# Reading a nanobody interface, one side chain at a time

Our target is a SnoaL-like domain-containing protein from Alphaproteobacteria: MLDDVIARYIQSYNARDIDGMLDCVTDDVVFENISNAGGSMRLDGKDMMRQVAELSGNAFSYRRQRLINVVSGAGKAAAEIEFEGKAAVDLPNGIKAGETVKVRGASFFEFRGNLLCRIADYS

Our starting binder is this nanobody, numbered sequentially along its chain: QLQLVESGGGLVQAGGSMRLSCAASGSIPVDILGWHRQAPGKQRELVAAIDQVGTKYDDSVKGRFTISRDNTKNTVYLQMNSLKVEDTAVYYCARLRYEGVNPKVYWGQGTQVTVSS

The predicted pose of the binder on its target:
Amino acid sequence: MLDDVIARYIQSYNARDIDGMLDCVTDDVVFENISNAGGSMRLDGKDMMRQVAELSGNAFSYRRQRLINVVSGAGKAAAEIEFEGKAAVDLPNGIKAGETVKVRGASFFEFRGNLLCRIADYS
Amino acid sequence: QLQLVESGGGLVQAGGSMRLSCAASGSIPVDILGWHRQAPGKQRELVAAIDQVGTKYDDSVKGRFTISRDNTKNTVYLQMNSLKVEDTAVYYCARLRYEGVNPKVYWGQGTQVTVSS
């Protein structure tokens, strides 16, 4: 049950299905993206997640998150994730259009009922 | 710190035109830039976006609004023509920059646009 909503969220991300992703979250979801190199970003609510997803566009011509391992319990989960993407445009860190990148990260999830109420992506 | 400063808002009659500007600290060529708006009692919504490849617009403003940028001035613009009362909102400049493979969004403080009939 809990793993099912995480899987649907990731599948929607891979399909570029913004509505599908947002169907997996509560209205008051908190999304965080935490990076030591770039600091943190926090989005409060489904509406703000939609706006950032719509803005992010097509920086990658191909992108996929793959769940490697999931540990869950007590209304929470942690996942090891592999991101693979082919850049569609030049990126600030020197990655050129056409280059493929693979990055490992971790995501933490909290649930309310059958929906995600917190997503924290670490990398 | 990356900073964004909007300017150009104000009061305008329906049918009129207005240009918003957003000055960014630092170089913008590899960023995705956008304009969002929030009307009273409504949620913030994307109006227009521009990246290295092209532009996109919300259907409600298509044909009336034009997003553009000047990379030498690190500035993004929103030209708004044929303004309607329903365009009344606080307009926010947005900058999305990939740090690694993760997007990070930066917002300006907003500029009020009021369209009177």

Every structure and outcome here is predicted rather than measured, and real binding may differ.

## The target's E54 backbone and M41 strand

We begin with K56L in the binder's CDR2, and the candidate is predicted to underperform the starting design. The lysine hydrogen-bonds to the backbone of target E54. Leucine has no side-chain donor and only grazes that residue, while binder K104 loses its contact with target M41. The missing hydrogen bond is the likely cost, and we keep the starting design.

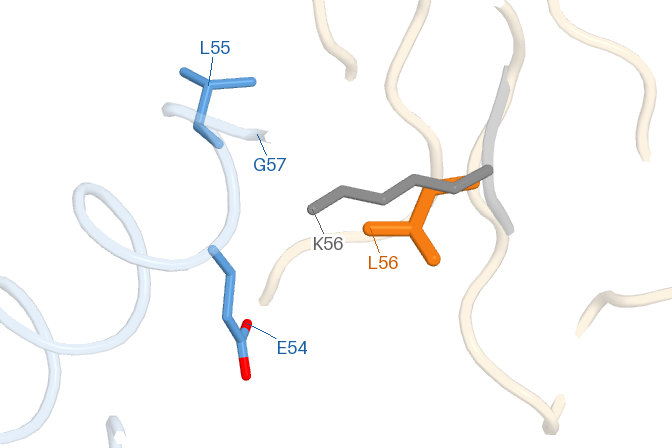
K56L beside target E54, L55 and G57, with the old side chain gray, the new one orange and target residues blue. Throughout, dashed lines are the polar contacts of just the one model drawn; the text goes by what most predictions agree on, which may be fewer bonds.

Next comes K104H in CDR3, and the computed verdict is a gain. Lysine bonds to the backbone of target G38 and rests against M41. Histidine gives up that bond but lies against target N33, S40 and M41, suggesting that a flat ring suits this surface. Binder Q43 also gains a hydrogen bond to target D47. We carry H104 forward.

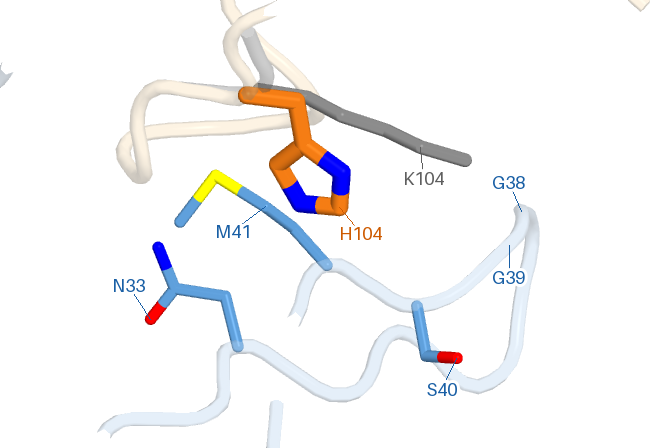
K104H with target N33 and the stretch from G38 to M41.

With P29R and K56R in place, the target is predicted to be engaged better than by the best design so far. In CDR1, proline has no lasting partner, whereas R29 forms a salt bridge with target D90. R56, with its branched set of donors, bonds to the backbone of target L55 as well as E54. Binder H36 stops packing against target Q51. Either edit could account for the gain, and both stay.

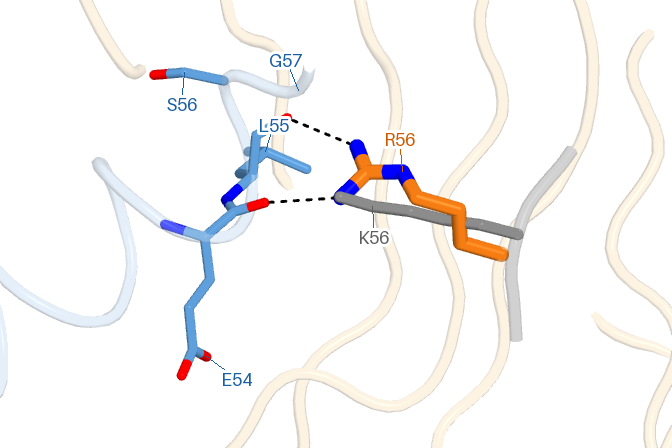
K56R alongside target E54, L55, S56 and G57.

## CDR3 and the surface beneath it

Here we examine Y98D, and modelled binding is greatly diminished. The tyrosine sits against a hydrophobic patch made of target A59, F60 and L91. With aspartate, the binder adopts a different pose, where residue 98 makes a backbone hydrogen bond to target S123. A short, charged side chain is presumably a poor substitute for a ring on that patch. Y98 stays.

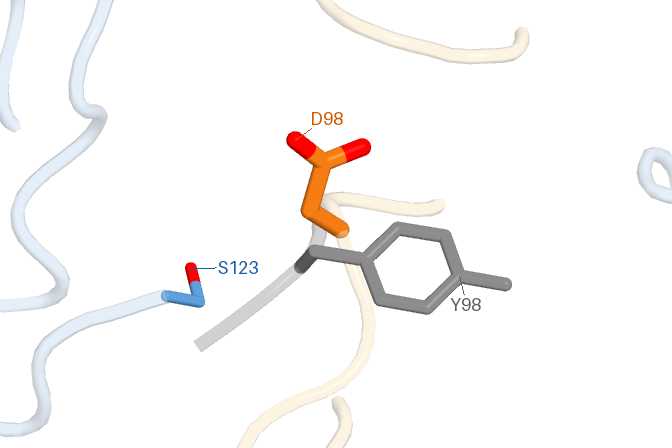
Y98D near target S123, with the old binder laid onto the new pose.

The candidate carrying E99V and N102L is expected to bind far less strongly than the best design so far. Beforehand, E99 only brushes target S35 and G38, while N102 lies against target N33 and hydrogen-bonds to S123. Afterwards, the binder cannot be placed reliably, so we have no new contacts to read. Both edits replace polar groups with hydrocarbon, and we cannot divide the blame. Neither is kept.

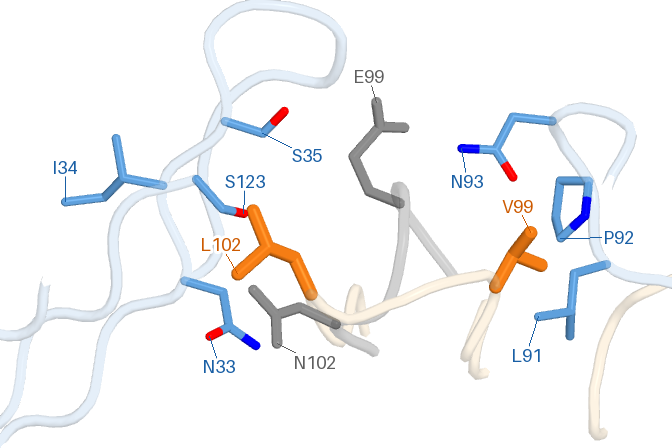
N102L and E99V near target N33, S35, N93 and S123, with the variant laid onto the earlier design's pose.

We assess H104S, and in the prediction the binder falls short of the best design so far. Histidine spans target N33, S40 and M41, but serine scarcely reaches M41. The binder's framework also rearranges around target Q51 and L55, trading hydrogen bonds for packing. Serine is probably too small to cover this surface, so we retain histidine.

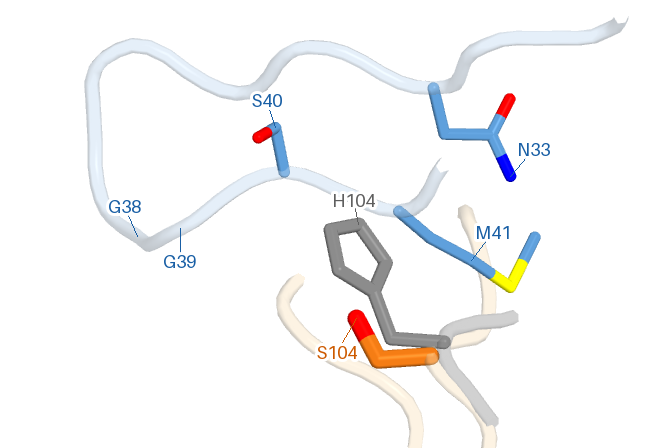
H104S with target N33, G38, G39, S40 and M41.

For E99S, the predicted verdict is a large loss. The glutamate merely skims target S35 and G38, yet with serine the binder settles into another pose, with residue 99 against target N33. Such light original contacts do not explain so large an effect. The negative charge may matter to the loop's shape or placement. We keep E99.

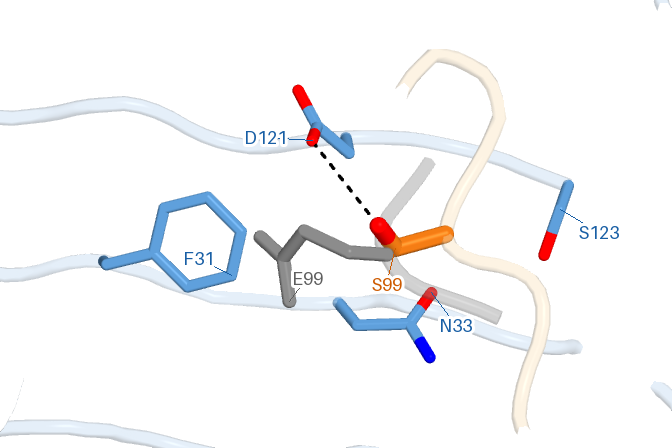
E99S near target F31, N33, D121 and S123, with the old binder laid onto the new pose.

## The helix around L55 and the loop around D90

With V53L and I105 replacing V105, that is, the edits V53L and V105I, the modelled target is engaged better than by the best design so far. In CDR2, leucine packs against target V89, which valine hardly reaches. In CDR3, the isoleucine keeps target V52 and exchanges M41 for L55. Binder L96 and P103 also gain contact with target V52, though binder L46 loses its backbone bond to Q51. Slightly larger hydrophobic groups seem to fill the interface better. The credit belongs to the pair, and both go forward.

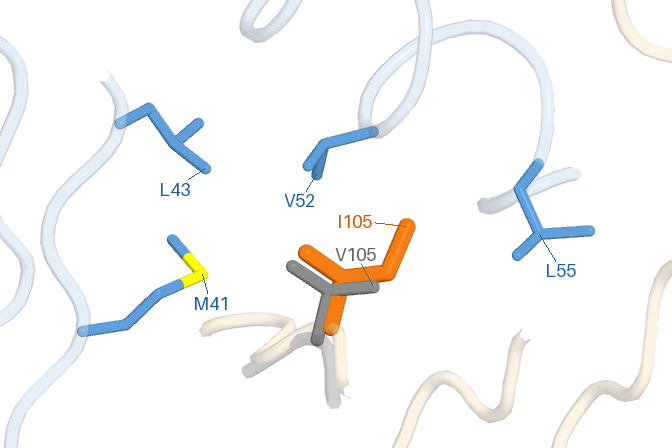
V105I among target M41, L43, V52 and L55.

Now we examine L33G with P103A, and predicted binding drops sharply. Binder residue 33 only grazes target L55, before and after. P103 makes a backbone hydrogen bond to target N33 and rests on V52, whereas alanine just brushes M41. CDR1 loses contacts with target D90 and L91, including the salt bridge, despite new contacts elsewhere with Q51 and N93. Both edits add backbone freedom, which may unsettle the loops. We take neither.

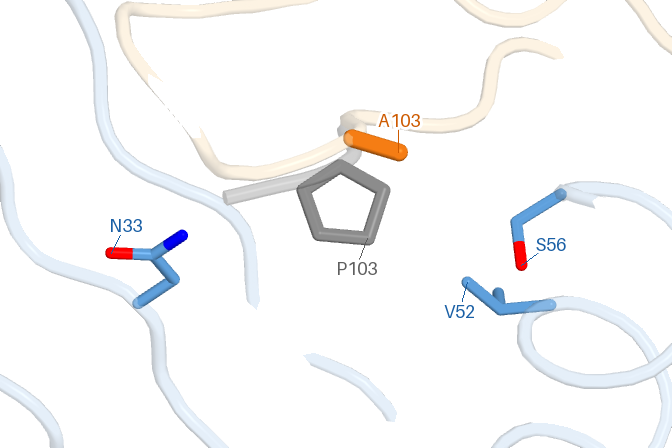
P103A beside target N33, V52 and S56.

The candidate with R56F and I105K is computed to bind much more weakly than the best design so far. Phenylalanine cannot reproduce arginine's bonds to the backbone of target E54 and L55, and it finds no stable partner. Lysine brings a charge to target V52 and L55 and touches them only lightly, where isoleucine packs. Binder I32, Q43 and L46 also lose contacts along the helix. Either edit could be costly, and both are dropped.

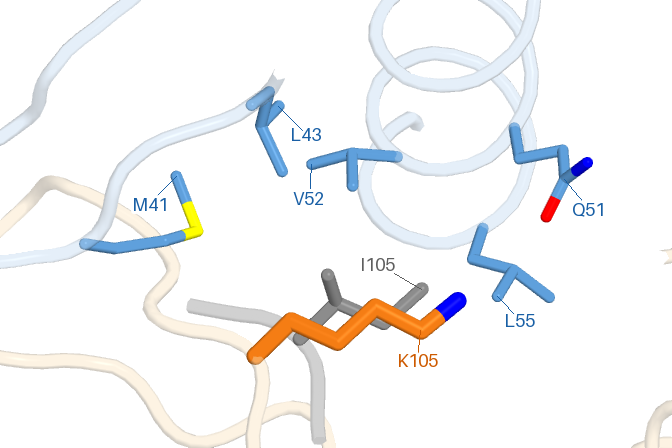
I105K with target M41, L43, Q51, V52 and L55.

We assess Q52G with I105W, and the binder is predicted to trail the best design so far by a wide margin. Binder Q52 lies against target V89 and D90 and bonds to the D90 backbone; glycine loses all of this. Tryptophan keeps target V52 and L55 and adds M41, but the pose shifts, and contacts with target D47, E54 and S56 disappear. The cause may be the lost anchor, the added bulk or both. Neither edit stays.

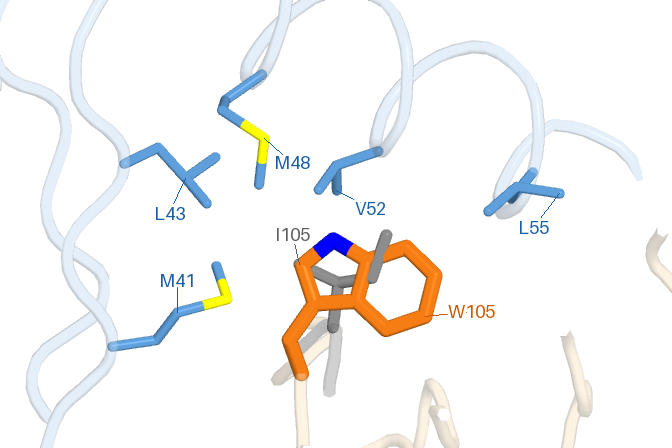
I105W among target M41, L43, M48, V52 and L55.

For L53Q, the modelled verdict is a loss. Both side chains pack against target V89, so the contacts alone do not explain the difference. A reasonable inference is that valine's nonpolar surface is better matched by leucine than by an amide, which pays a price for leaving water. L53 remains.

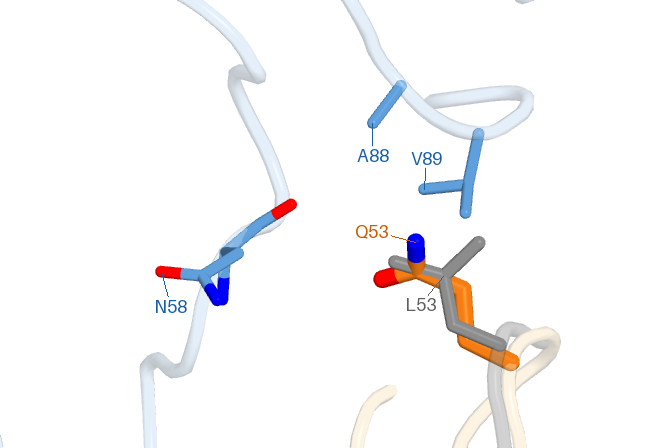
L53Q next to target N58, A88 and V89.

With V30Y in place, the target is expected to be engaged about as well as by the best design so far. Tyrosine covers the same target residues as valine, D90, L91 and P92, while binder R29 loses its salt bridge to D90. There seems to be room for a ring here, but no net benefit, so we stay with valine.

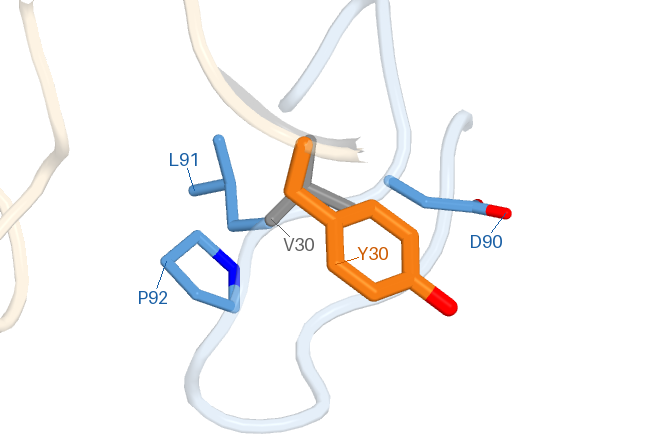
V30Y against target D90, L91 and P92.

Here the edit is G34Y, and computed binding is greatly reduced. Glycine hardly meets target L55, and tyrosine does pack against it. Yet binder I32, Q43 and L46 lose their contacts with target S56, D47 and E54, respectively, and binder R29 approaches target K96, another positive charge. New contacts from binder R56 and Y98 do not compensate. The ring probably crowds the helix, and we keep glycine.

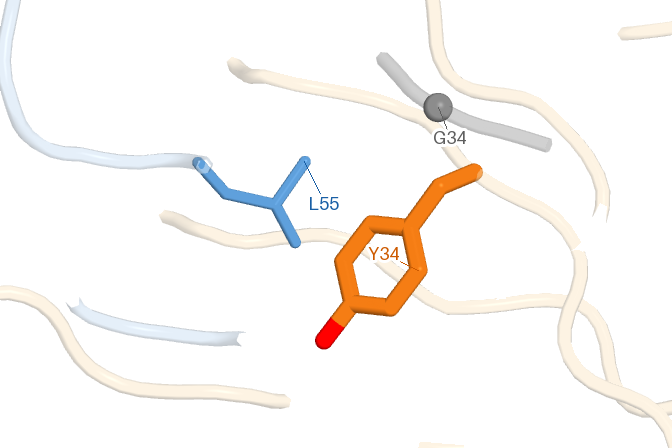
G34Y beside target L55.

The I32L candidate is predicted to bind less strongly than the best design so far. Isoleucine contacts target L55 and S56, while leucine holds only L55. Binder Y98 and P103 pick up target S56, but binder L96 and P103 leave V52, and binder L46 leaves E54. These two side chains are isomers, so the position of the branch probably matters. I32 stays.

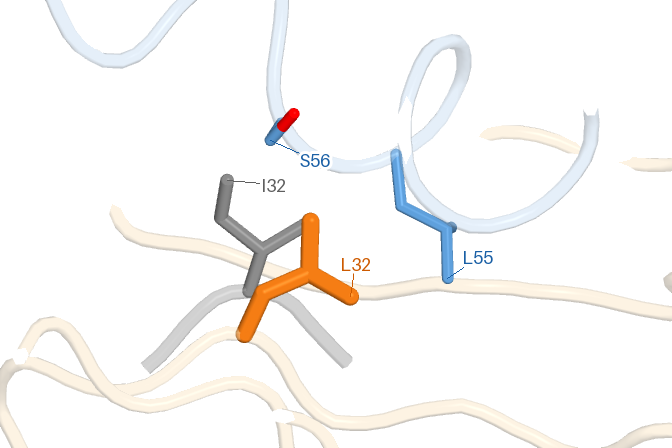
I32L with target L55 and S56.

## The tip of CDR3 and the rim of the interface

We assess R29K with G100T, and the modelled binder performs far worse than the best design so far. Lysine keeps the positive charge but loses the salt bridge to target D90. G100 lightly touches target L91 and N93, whereas threonine skims target N33, V103, D121 and S123 in a shifted pose. Binder L96 also loses target V52. The loop may need glycine's flexibility, but this pair cannot establish that. Both edits are set aside.

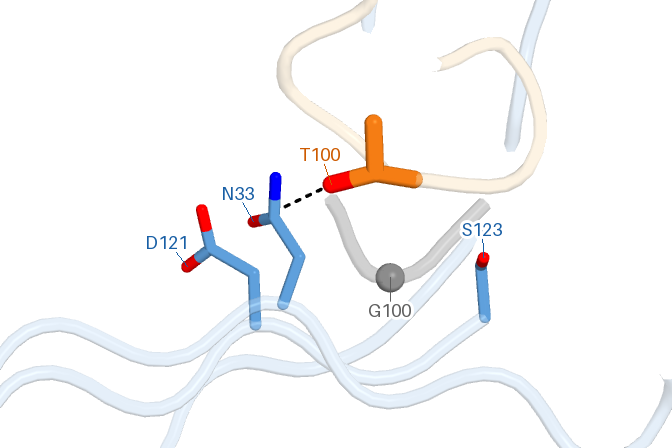
G100T near target N33, D121 and S123, with the old binder laid onto the new pose.

For E99D, the predicted verdict is neutral. Glutamate brushes target S35, G38 and G39, and aspartate is just as loosely placed against S35, G39 and N93. Set beside the serine result, this suggests that negative charge matters more here than length. We continue with E99.

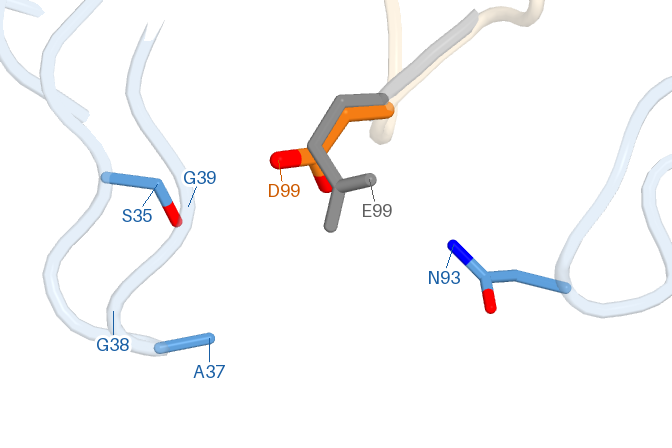
E99D with target S35, A37, G38, G39 and N93.

With L53V and E99A in place, the target is predicted to be engaged far worse than by the best design so far. The pose changes, residue 53 loses target V89, and residue 99 leaves target S35, G38 and G39 for a faint contact with S123. Earlier designs hold their pose with V53, which casts suspicion on the lost charge, although alanine is not tested alone. Neither edit is kept.

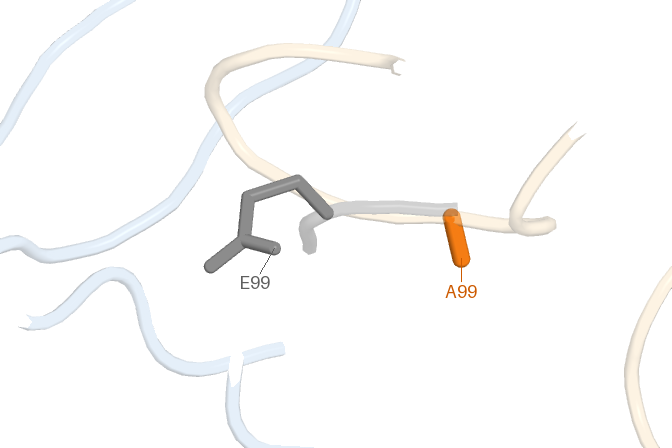
E99A, with the old binder laid onto the new pose.

## The interface as a whole

The best design overall carries P29R, V53L, K56R, K104H and V105I. It ranks far above the start in the predictions, and its interface is modelled with confidence.

Here is its sequence: QLQLVESGGGLVQAGGSMRLSCAASGSIRVDILGWHRQAPGKQRELVAAIDQLGTRYDDSVKGRFTISRDNTKNTVYLQMNSLKVEDTAVYYCARLRYEGVNPHIYWGQGTQVTVSS

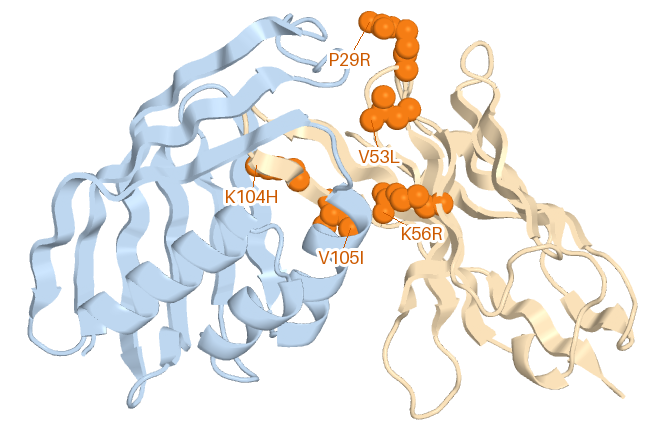
The whole final complex, with the target pale blue, the binder pale orange and side chains that differ from the start as orange spheres.

So what does this target want? Along its helix, the predictions favor medium-sized hydrophobic side chains, with binder I32, L96 and I105 gathered around target L55 and a glycine leaving room at binder position 34. They favor a hydrogen-bond donor at binder position 56, with arginine reaching the backbone of target E54 and L55. Framework residues H36, Q43, R44, L46 and W107 extend the contact along that helix.

At the target loop from V89 to P92, the favored design combines nonpolar contact from binder V30 and L53 with a hydrogen bond from Q52 and a salt bridge from R29. In CDR3, the predictions favor rings at 98 and 104 and an acidic residue at 99. Between them, binder V101 meets target F60, F83 and V103, while binder N102 and P103 bond to target S123 and N33, though none of these three is tested alone.

The predictions argue against shrinking either ring, removing the charge at 99, making 53 polar, moving the branch at 32 or adding bulk at 34. Lysine and tryptophan at 105 are also suspect, although each appears only alongside another edit.